# A nanobody against Clostridia poly(A) polymerase

The target is poly(A) polymerase from Clostridia, possibly a single domain of it: MKLKKDANLPDFLRTVAQCKDDVYFKTTQGDVLNLKSELSKYIFLAAAASPMDSFLPLGYIECTGKEDEELLNEYICQM

The starting nanobody, numbered sequentially rather than by an antibody scheme: QVQLVESGGGLAKPGGSLRLSCVATGTGFTIDVSGWYRQAPGKDRELVAEINSEGITNYADSVKGRFTISRDDAKNAVYLQMSDLKSEDTAVYYCNILISYYDSGRLRYQDYWGQGTRVTVSS

A model of the two together, with the target as the first chain:
Amino acid sequence: MKLKKDANLPDFLRTVAQCKDDVYFKTTQGDVLNLKSELSKYIFLAAAASPMDSFLPLGYIECTGKEDEELLNEYICQM
Amino acid sequence: QVQLVESGGGLAKPGGSLRLSCVATGTGFTIDVSGWYRQAPGKDRELVAEINSEGITNYADSVKGRFTISRDDAKNAVYLQMSDLKSEDTAVYYCNILISYYDSGRLRYQDYWGQGTRVTVSS
Repeated sequence: MKLKKDANLPDFLRTVAQCKDDVYFKTTQGDVLNLKSELSKYIFLAAAASPMDSFLPLGYIECTGKEDEELLNEYICQM
Repeated sequence: QVQLVESGGGLAKPGGSLRLSCVATGTGFTIDVSGWYRQAPGKDRELVAEINSEGITNYADSVKGRFTISRDDAKNAVYLQMSDLKSEDTAVYYCNILISYYDSGRLRYQDYWGQGTRVTVSS
């Protein structure tokens, strides 16, 4: 699942906190962050804000629960 | 490849203490965030405590004042000192670490989980 380019990241992370299972942010370069960790959210936001890092464009969201996918749907690119 | 070795779980009486340990094997990485999660039967896994490389901590409200997380960077270890244990603390406890390492001059992030250690608090 790809994040929308203009997604409100703080709102997205607050919605992730409501998910039942782990929600991972991964990149095609092999990065893995668990967004259920409060301290890892700061690393995610700092990396996403870096102009020298293609972190968000190379990344995607993985979660295992259908209920969690539905909660996150408004932040995800549609086909 | 990083592997986590967990220890220190077991049986305790209410009011007792246990100390959980988690050691990350390997070299060439920095532990950025480490912590403990727990899962009781029939419940979702929840964060218990976490600590970053600067010593900033985050605790679940249910354990504040009773549990203390610490880290030893020389040993790549994280510890959870559990005091004043309650029956509600009964769960499988999982160590979780977020590491960073350089690959071709770029910083990369990886997330690792331990296999879990059981803590049982009963009278």

All structures and binding changes here are computed predictions, not experimental observations.

## The base of CDR3

We begin with D111N, at a binder aspartate that rests against target Y24 and V32. The predicted interaction with the target benefits, and this mutant becomes the working design. N111 keeps the V32 contact and gives up Y24, while binder Q110 also settles against V32. Removing a negative charge may help beside a target rich in acidic residues.

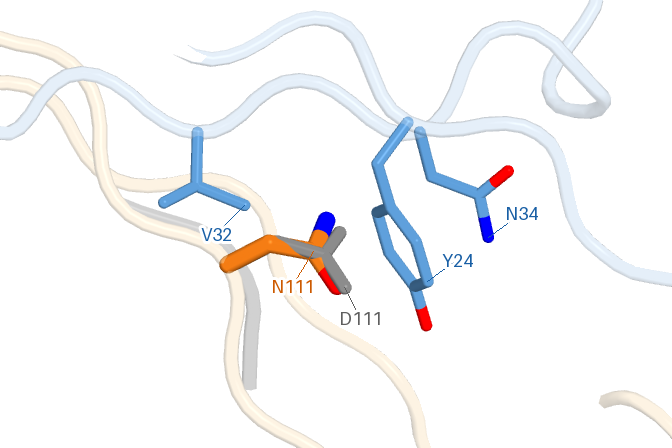
D111N beside target Y24, V32 and N34, with the old side chain gray, the new one orange and target residues blue. These views use one predicted model apiece and draw its polar contacts as dashes; the discussion ignores those that don't recur across predictions.

## CDR3 and the neighboring CDR1 and CDR2 surface

R108K and Y109N come together. Binder R108 hydrogen-bonds to target Q29, while Y109 bonds through its backbone to target D31 and V32 and lays its ring on L33 and I43. With both mutations, predicted affinity slips, so neither is kept. The nanobody docks differently, with K108 finding no lasting partner and N109 just grazing target Y42. Either loss could explain the shift.

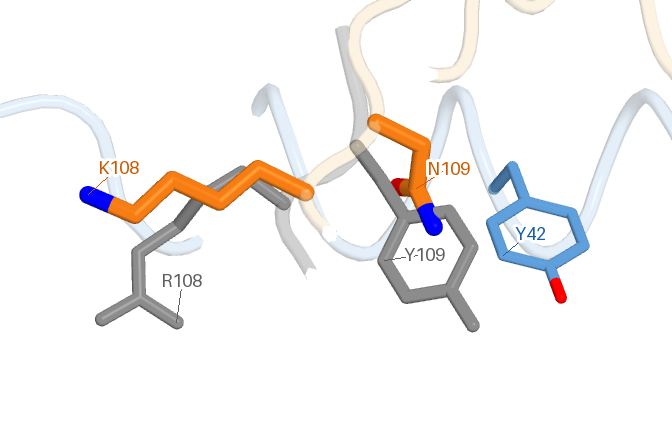
R108K and Y109N near target Y42, with the old binder superposed on the new pose.

The next mutant pairs N58R, at a CDR2 residue lying against target E38, with R108T, at the partner of target Q29. The pair impairs modelled binding and is dropped. No reliable pose emerges, so contacts cannot tell us which mutation is responsible.

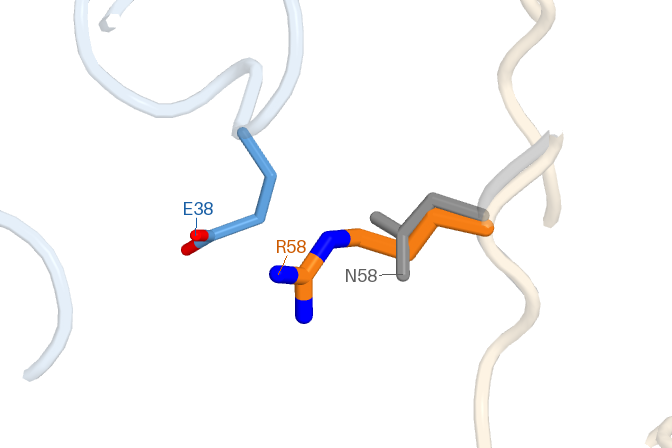
N58R beside target E38, with the mutant placed in the earlier pose.

V33F and E50V change two binder residues that touch target L39. E50 also hydrogen-bonds to target S37 and the backbone of E38 and L39. This mutant is predicted to bind far less tightly than the working design, which stands. Its placement is uncertain. Valine cannot make the carboxylate's hydrogen bonds, and phenylalanine may crowd the target helix, but we cannot separate the effects.

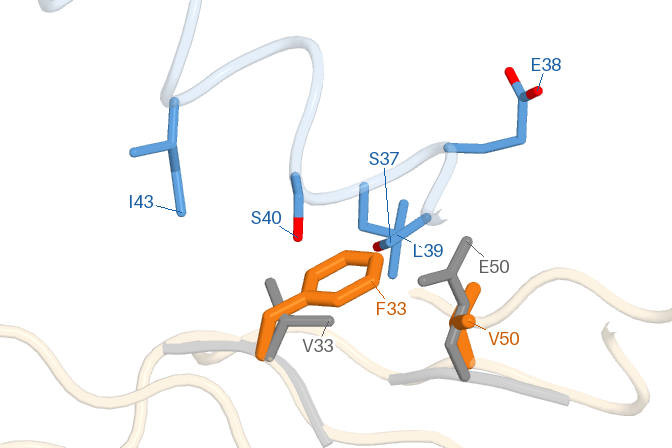
V33F and E50V overlaid on the earlier pose, with target S37, E38, L39, S40 and I43.

E50G removes that same glutamate, this time with R106Q, at a binder arginine that only brushes target Q29. There is reason to expect much weaker binding, and both are left behind. Again the complex is poorly defined. I suspect E50, since a carboxylate suits the exposed backbone amides at the start of a helix, though neither mutant changes it alone.

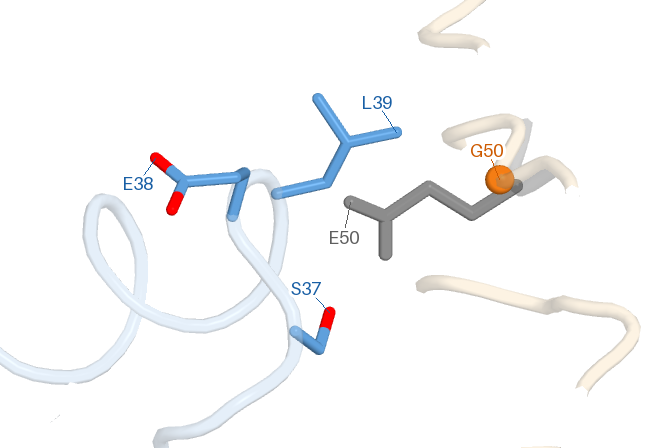
E50G in the earlier pose, facing target S37, E38 and L39.

R108H changes only the binder arginine that lies along target Q29 and hydrogen-bonds to it. The computed interaction suffers badly, so arginine stays. There is no dependable pose to inspect, but histidine is shorter and mostly neutral, and probably lacks the reach or charge this site favors.

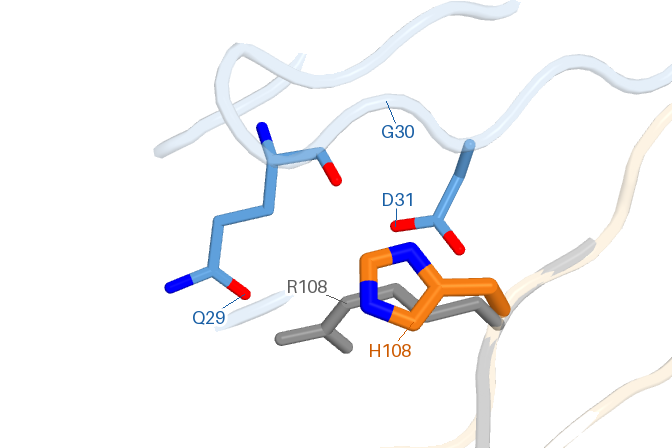
R108H superposed on the earlier pose, near target Q29, G30 and D31.

R106F and L107E alter binder residues in glancing contact with target Q29 and D31, respectively. Where both are made, modelled affinity falls, and the working design is unchanged. The docking is unresolved. A glutamate near target D31 could be repelled, although losing the arginine may matter as much.

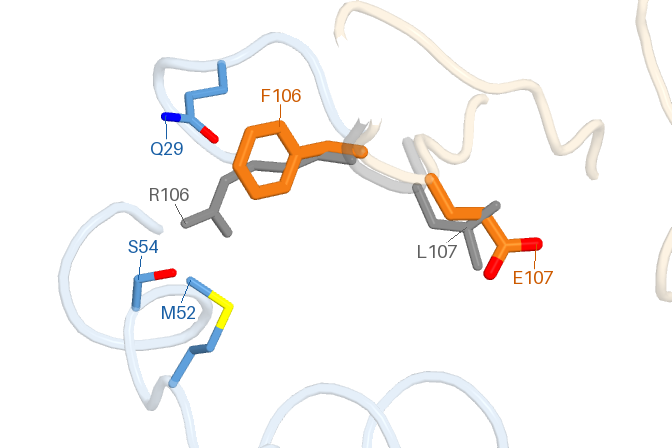
R106F and L107E set in the earlier pose, with target Q29, M52 and S54.

In CDR2, I51T replaces an isoleucine that scarcely reaches target L39. It hardly moves predicted binding and is not carried forward. T51 makes the same marginal contact, suggesting that this side chain contributes little directly.

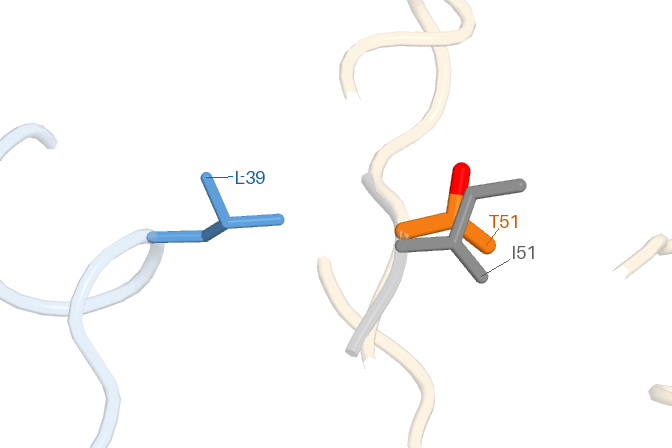
I51T next to target L39.

## CDR3 along the target strand

Y109R replaces the binder tyrosine that pairs with the target strand at D31 and V32 and covers L33 and I43. We should expect this mutant to bind much less tightly than the working design, so it is discarded. No convincing pose is found. A flexible, charged side chain is probably a poor substitute for a ring on that hydrophobic patch.

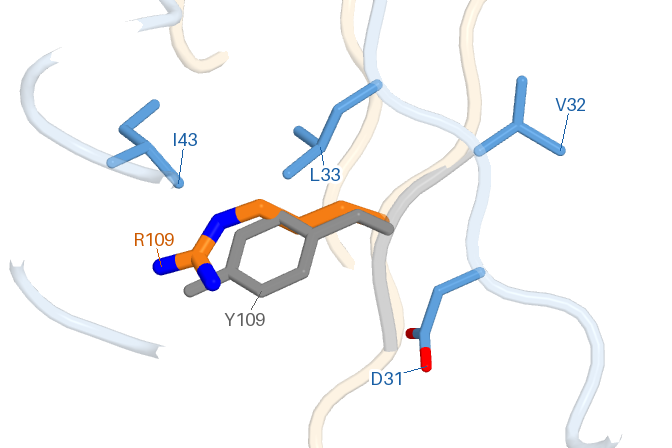
Y109R laid onto the earlier pose, against target D31, V32, L33 and I43.

Next door, Q110I changes a binder glutamine that leans on target V32. The prediction is for weaker binding, and glutamine is retained. I110 only skims target G30 and V32, and binder R108 loses its hydrogen bond to target Q29. The branched side chain may fit less well and displace the neighboring loop.

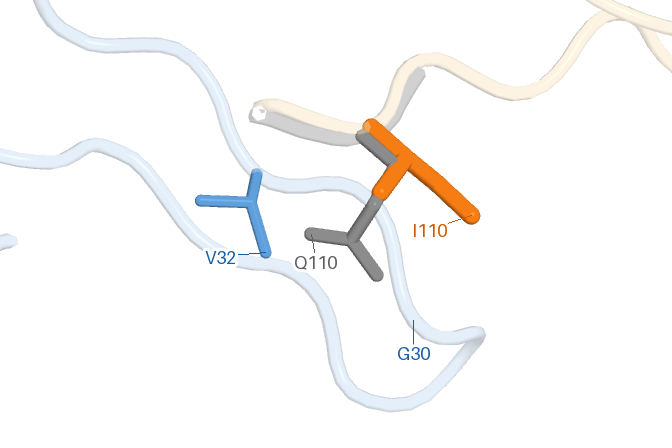
Q110I beside target G30 and V32.

R108L puts a hydrophobic residue in place of the binder's hydrogen-bond donor to target Q29. The modelled interaction suffers greatly, and the mutation is set aside. The pose is uncertain, but together with histidine, leucine suggests that this position needs a long, positively charged donor.

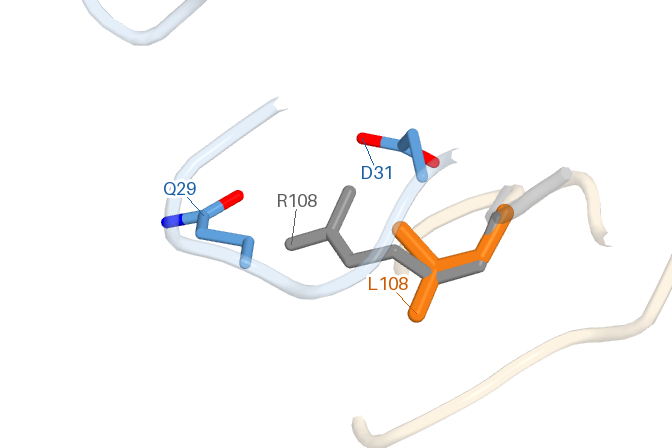
R108L in the earlier pose, with target Q29 and D31.

Y109M offers target L33 and I43 a flexible hydrophobic chain instead of the tyrosine ring. With this mutation, predicted affinity drops sharply, so tyrosine remains. The new contacts cannot be assigned with confidence. Hydrophobicity alone seems insufficient, and the ring's breadth and rigidity may be what counts.

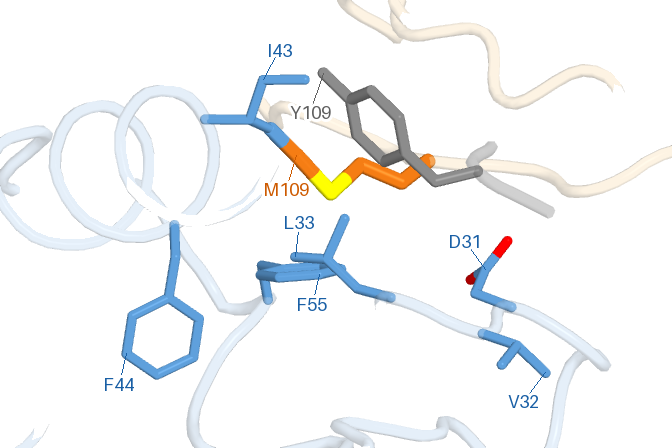
Y109M among target D31, V32, L33, I43, F44 and F55.

## The CDR3 tip and the edge of CDR2

G105N changes a binder glycine with no persistent target contact, and the accompanying L107R changes a leucine that grazes target D31. Together they improve predicted binding, and both enter the working design. N105 still has no regular partner, and R107 still only grazes D31. Elsewhere, binder Y37 and N96 gain hydrogen bonds to target N34, binder N58 meets target L39, and binder Q110 leaves target V32. Added positive charge or an altered loop shape might reseat the nanobody, but the local contacts do not explain the gain, and neither mutation can claim it alone.

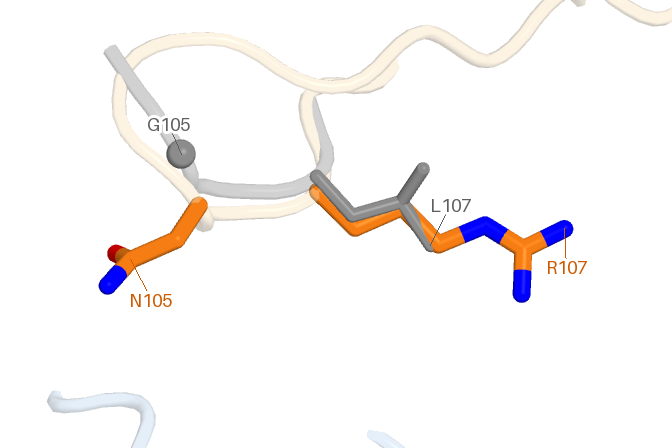
G105N and L107R, with no target residue near enough to draw.

I51W enlarges the binder residue at the fringe of target L39, while R106V removes an arginine that now forms a salt bridge with target D53. This mutant is expected to bind far more weakly than the working design and is not adopted. It has no trustworthy pose. Tryptophan could distort CDR2, the salt bridge could be missed, or both.

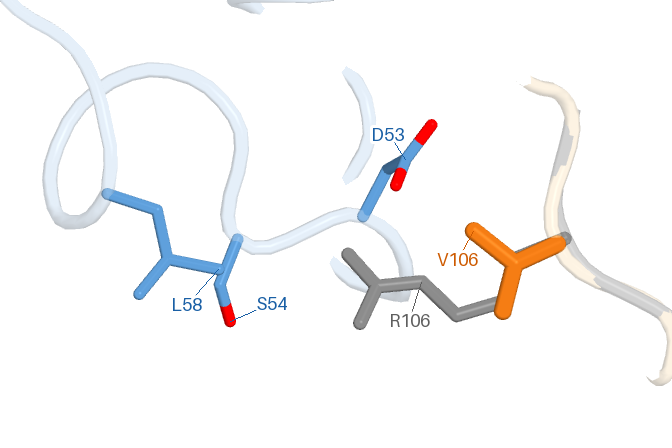
R106V overlaid on the earlier pose, near target D53, S54 and L58.

S53K adds a charge at a binder position with no stable target contact. Binding is expected to be about as strong as before, and serine stays. K53 likewise finds no partner. Binder R108 loses a salt bridge that it makes with target D31 in the working design, apparently at little net cost.

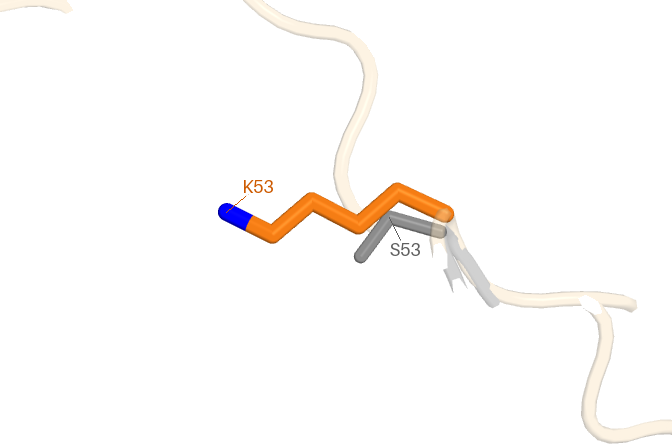
S53K, with no target residue within drawing range.

## Around target L33 and N34

Y109R is now made in the design carrying N105 and R107, where the tyrosine still bonds to target D31 and V32 and covers L33 and I43. The predicted interaction again suffers heavily, and the mutation is rejected. This time we can read the pose: R109 keeps the backbone hydrogen bonds and the I43 contact but loses L33. Binder Y37 and N96 also let go of target N34, and binder N58 of target L39. Backbone pairing thus appears insufficient, and the ring probably helps seat the wider interface.

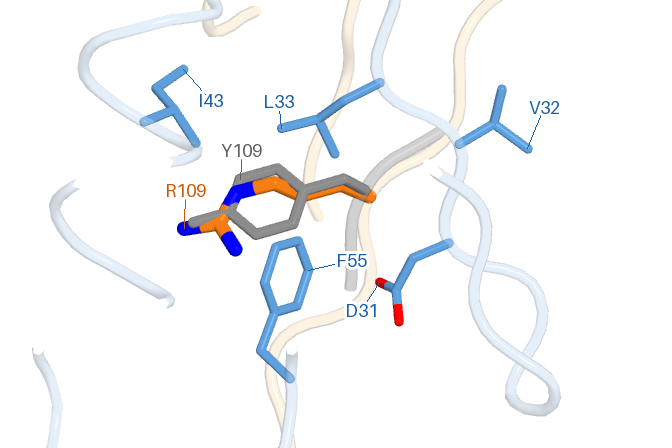
Y109R with target D31, V32, L33, I43 and F55.

L98Q puts an amide where a binder leucine sits against target L33. Here computed affinity climbs, and Q98 joins the working design. It preserves the L33 contact and adds hydrogen bonds to the backbone of target V32 and N34, while binder Y109 gains packing against target D31 and F55. Glutamine likely fills similar space while satisfying backbone groups that leucine cannot.

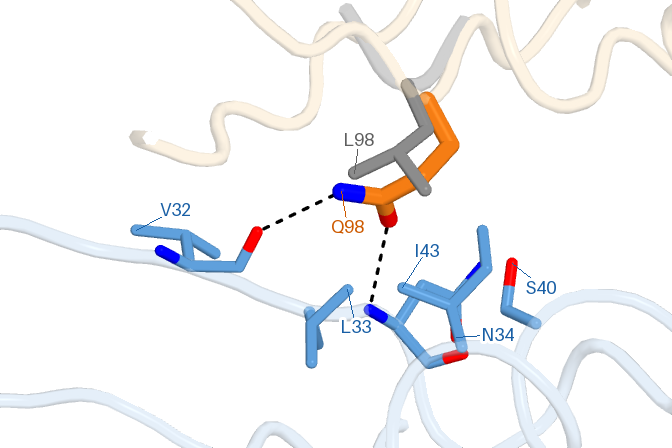
L98Q beside target V32, L33, N34, S40 and I43.

Q98G removes that side chain from the target strand, and N111E puts an acid back at the binder position touching target V32. The combination severely impairs predicted binding, so neither is kept. G98 has no sustained contact, though E111 still touches V32. Binder Y37 and N96 lose their bonds to target N34, and binder E50 no longer packs against target S37. Both a cavity at 98 and an unwelcome charge at 111 would fit the earlier results, but their shares are unknown.

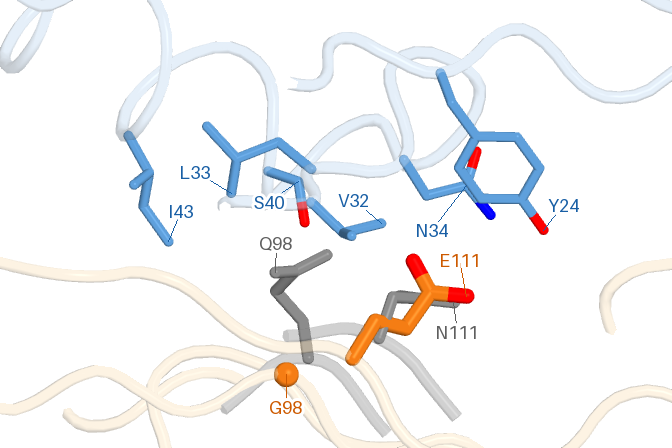
Q98G and N111E with target Y24, V32, L33, N34, S40 and I43.

## The whole interface

The best design carries L98Q, G105N, L107R and D111N: QVQLVESGGGLAKPGGSLRLSCVATGTGFTIDVSGWYRQAPGKDRELVAEINSEGITNYADSVKGRFTISRDDAKNAVYLQMSDLKSEDTAVYYCNIQISYYDSNRRRYQNYWGQGTRVTVSS

It is predicted to bind far better than the starting nanobody, and its interface is modelled with confidence.

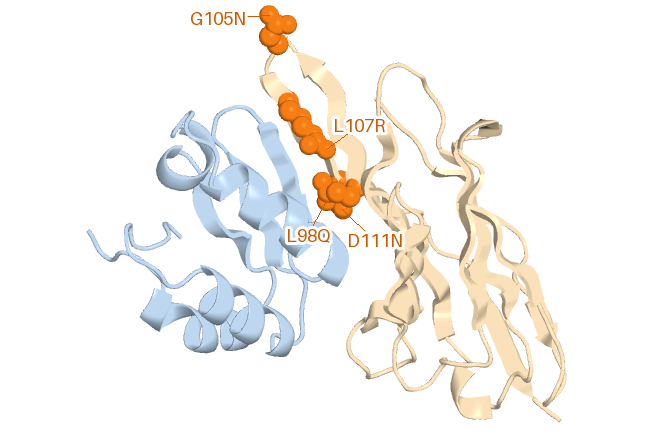
The final complex, with the target pale blue, the binder pale orange and side chains that differ from the start as orange spheres.

The predictions favor a binder whose CDR3 follows the target from Q29 to N34. The clearest preferences are for arginine at binder 108, reaching target Q29 and D31, and tyrosine at 109, pairing with the strand while covering target L33, I43 and F55. Glutamine suits binder 98, where it bonds to the target backbone. Glutamine is also preferred to isoleucine at 110, and asparagine to aspartate at 111. N105 and R107 are favored as a pair.

Beyond that stretch, the models favor keeping binder E50 against target S37 and the start of the helix, with V33 beside target L39, although the evidence comes from double mutants. Binder Y37 and N96 bond to target N34, R45 to target D22, and W113 to target Y24, but none of these is tested by mutation. I51T and S53K offer no predicted gain. The changes to avoid, on these predictions, are shortening binder R108, removing the ring at 109 and, less certainly, stripping the polar side chains from 50 and 98 or placing acids at 107 and 111.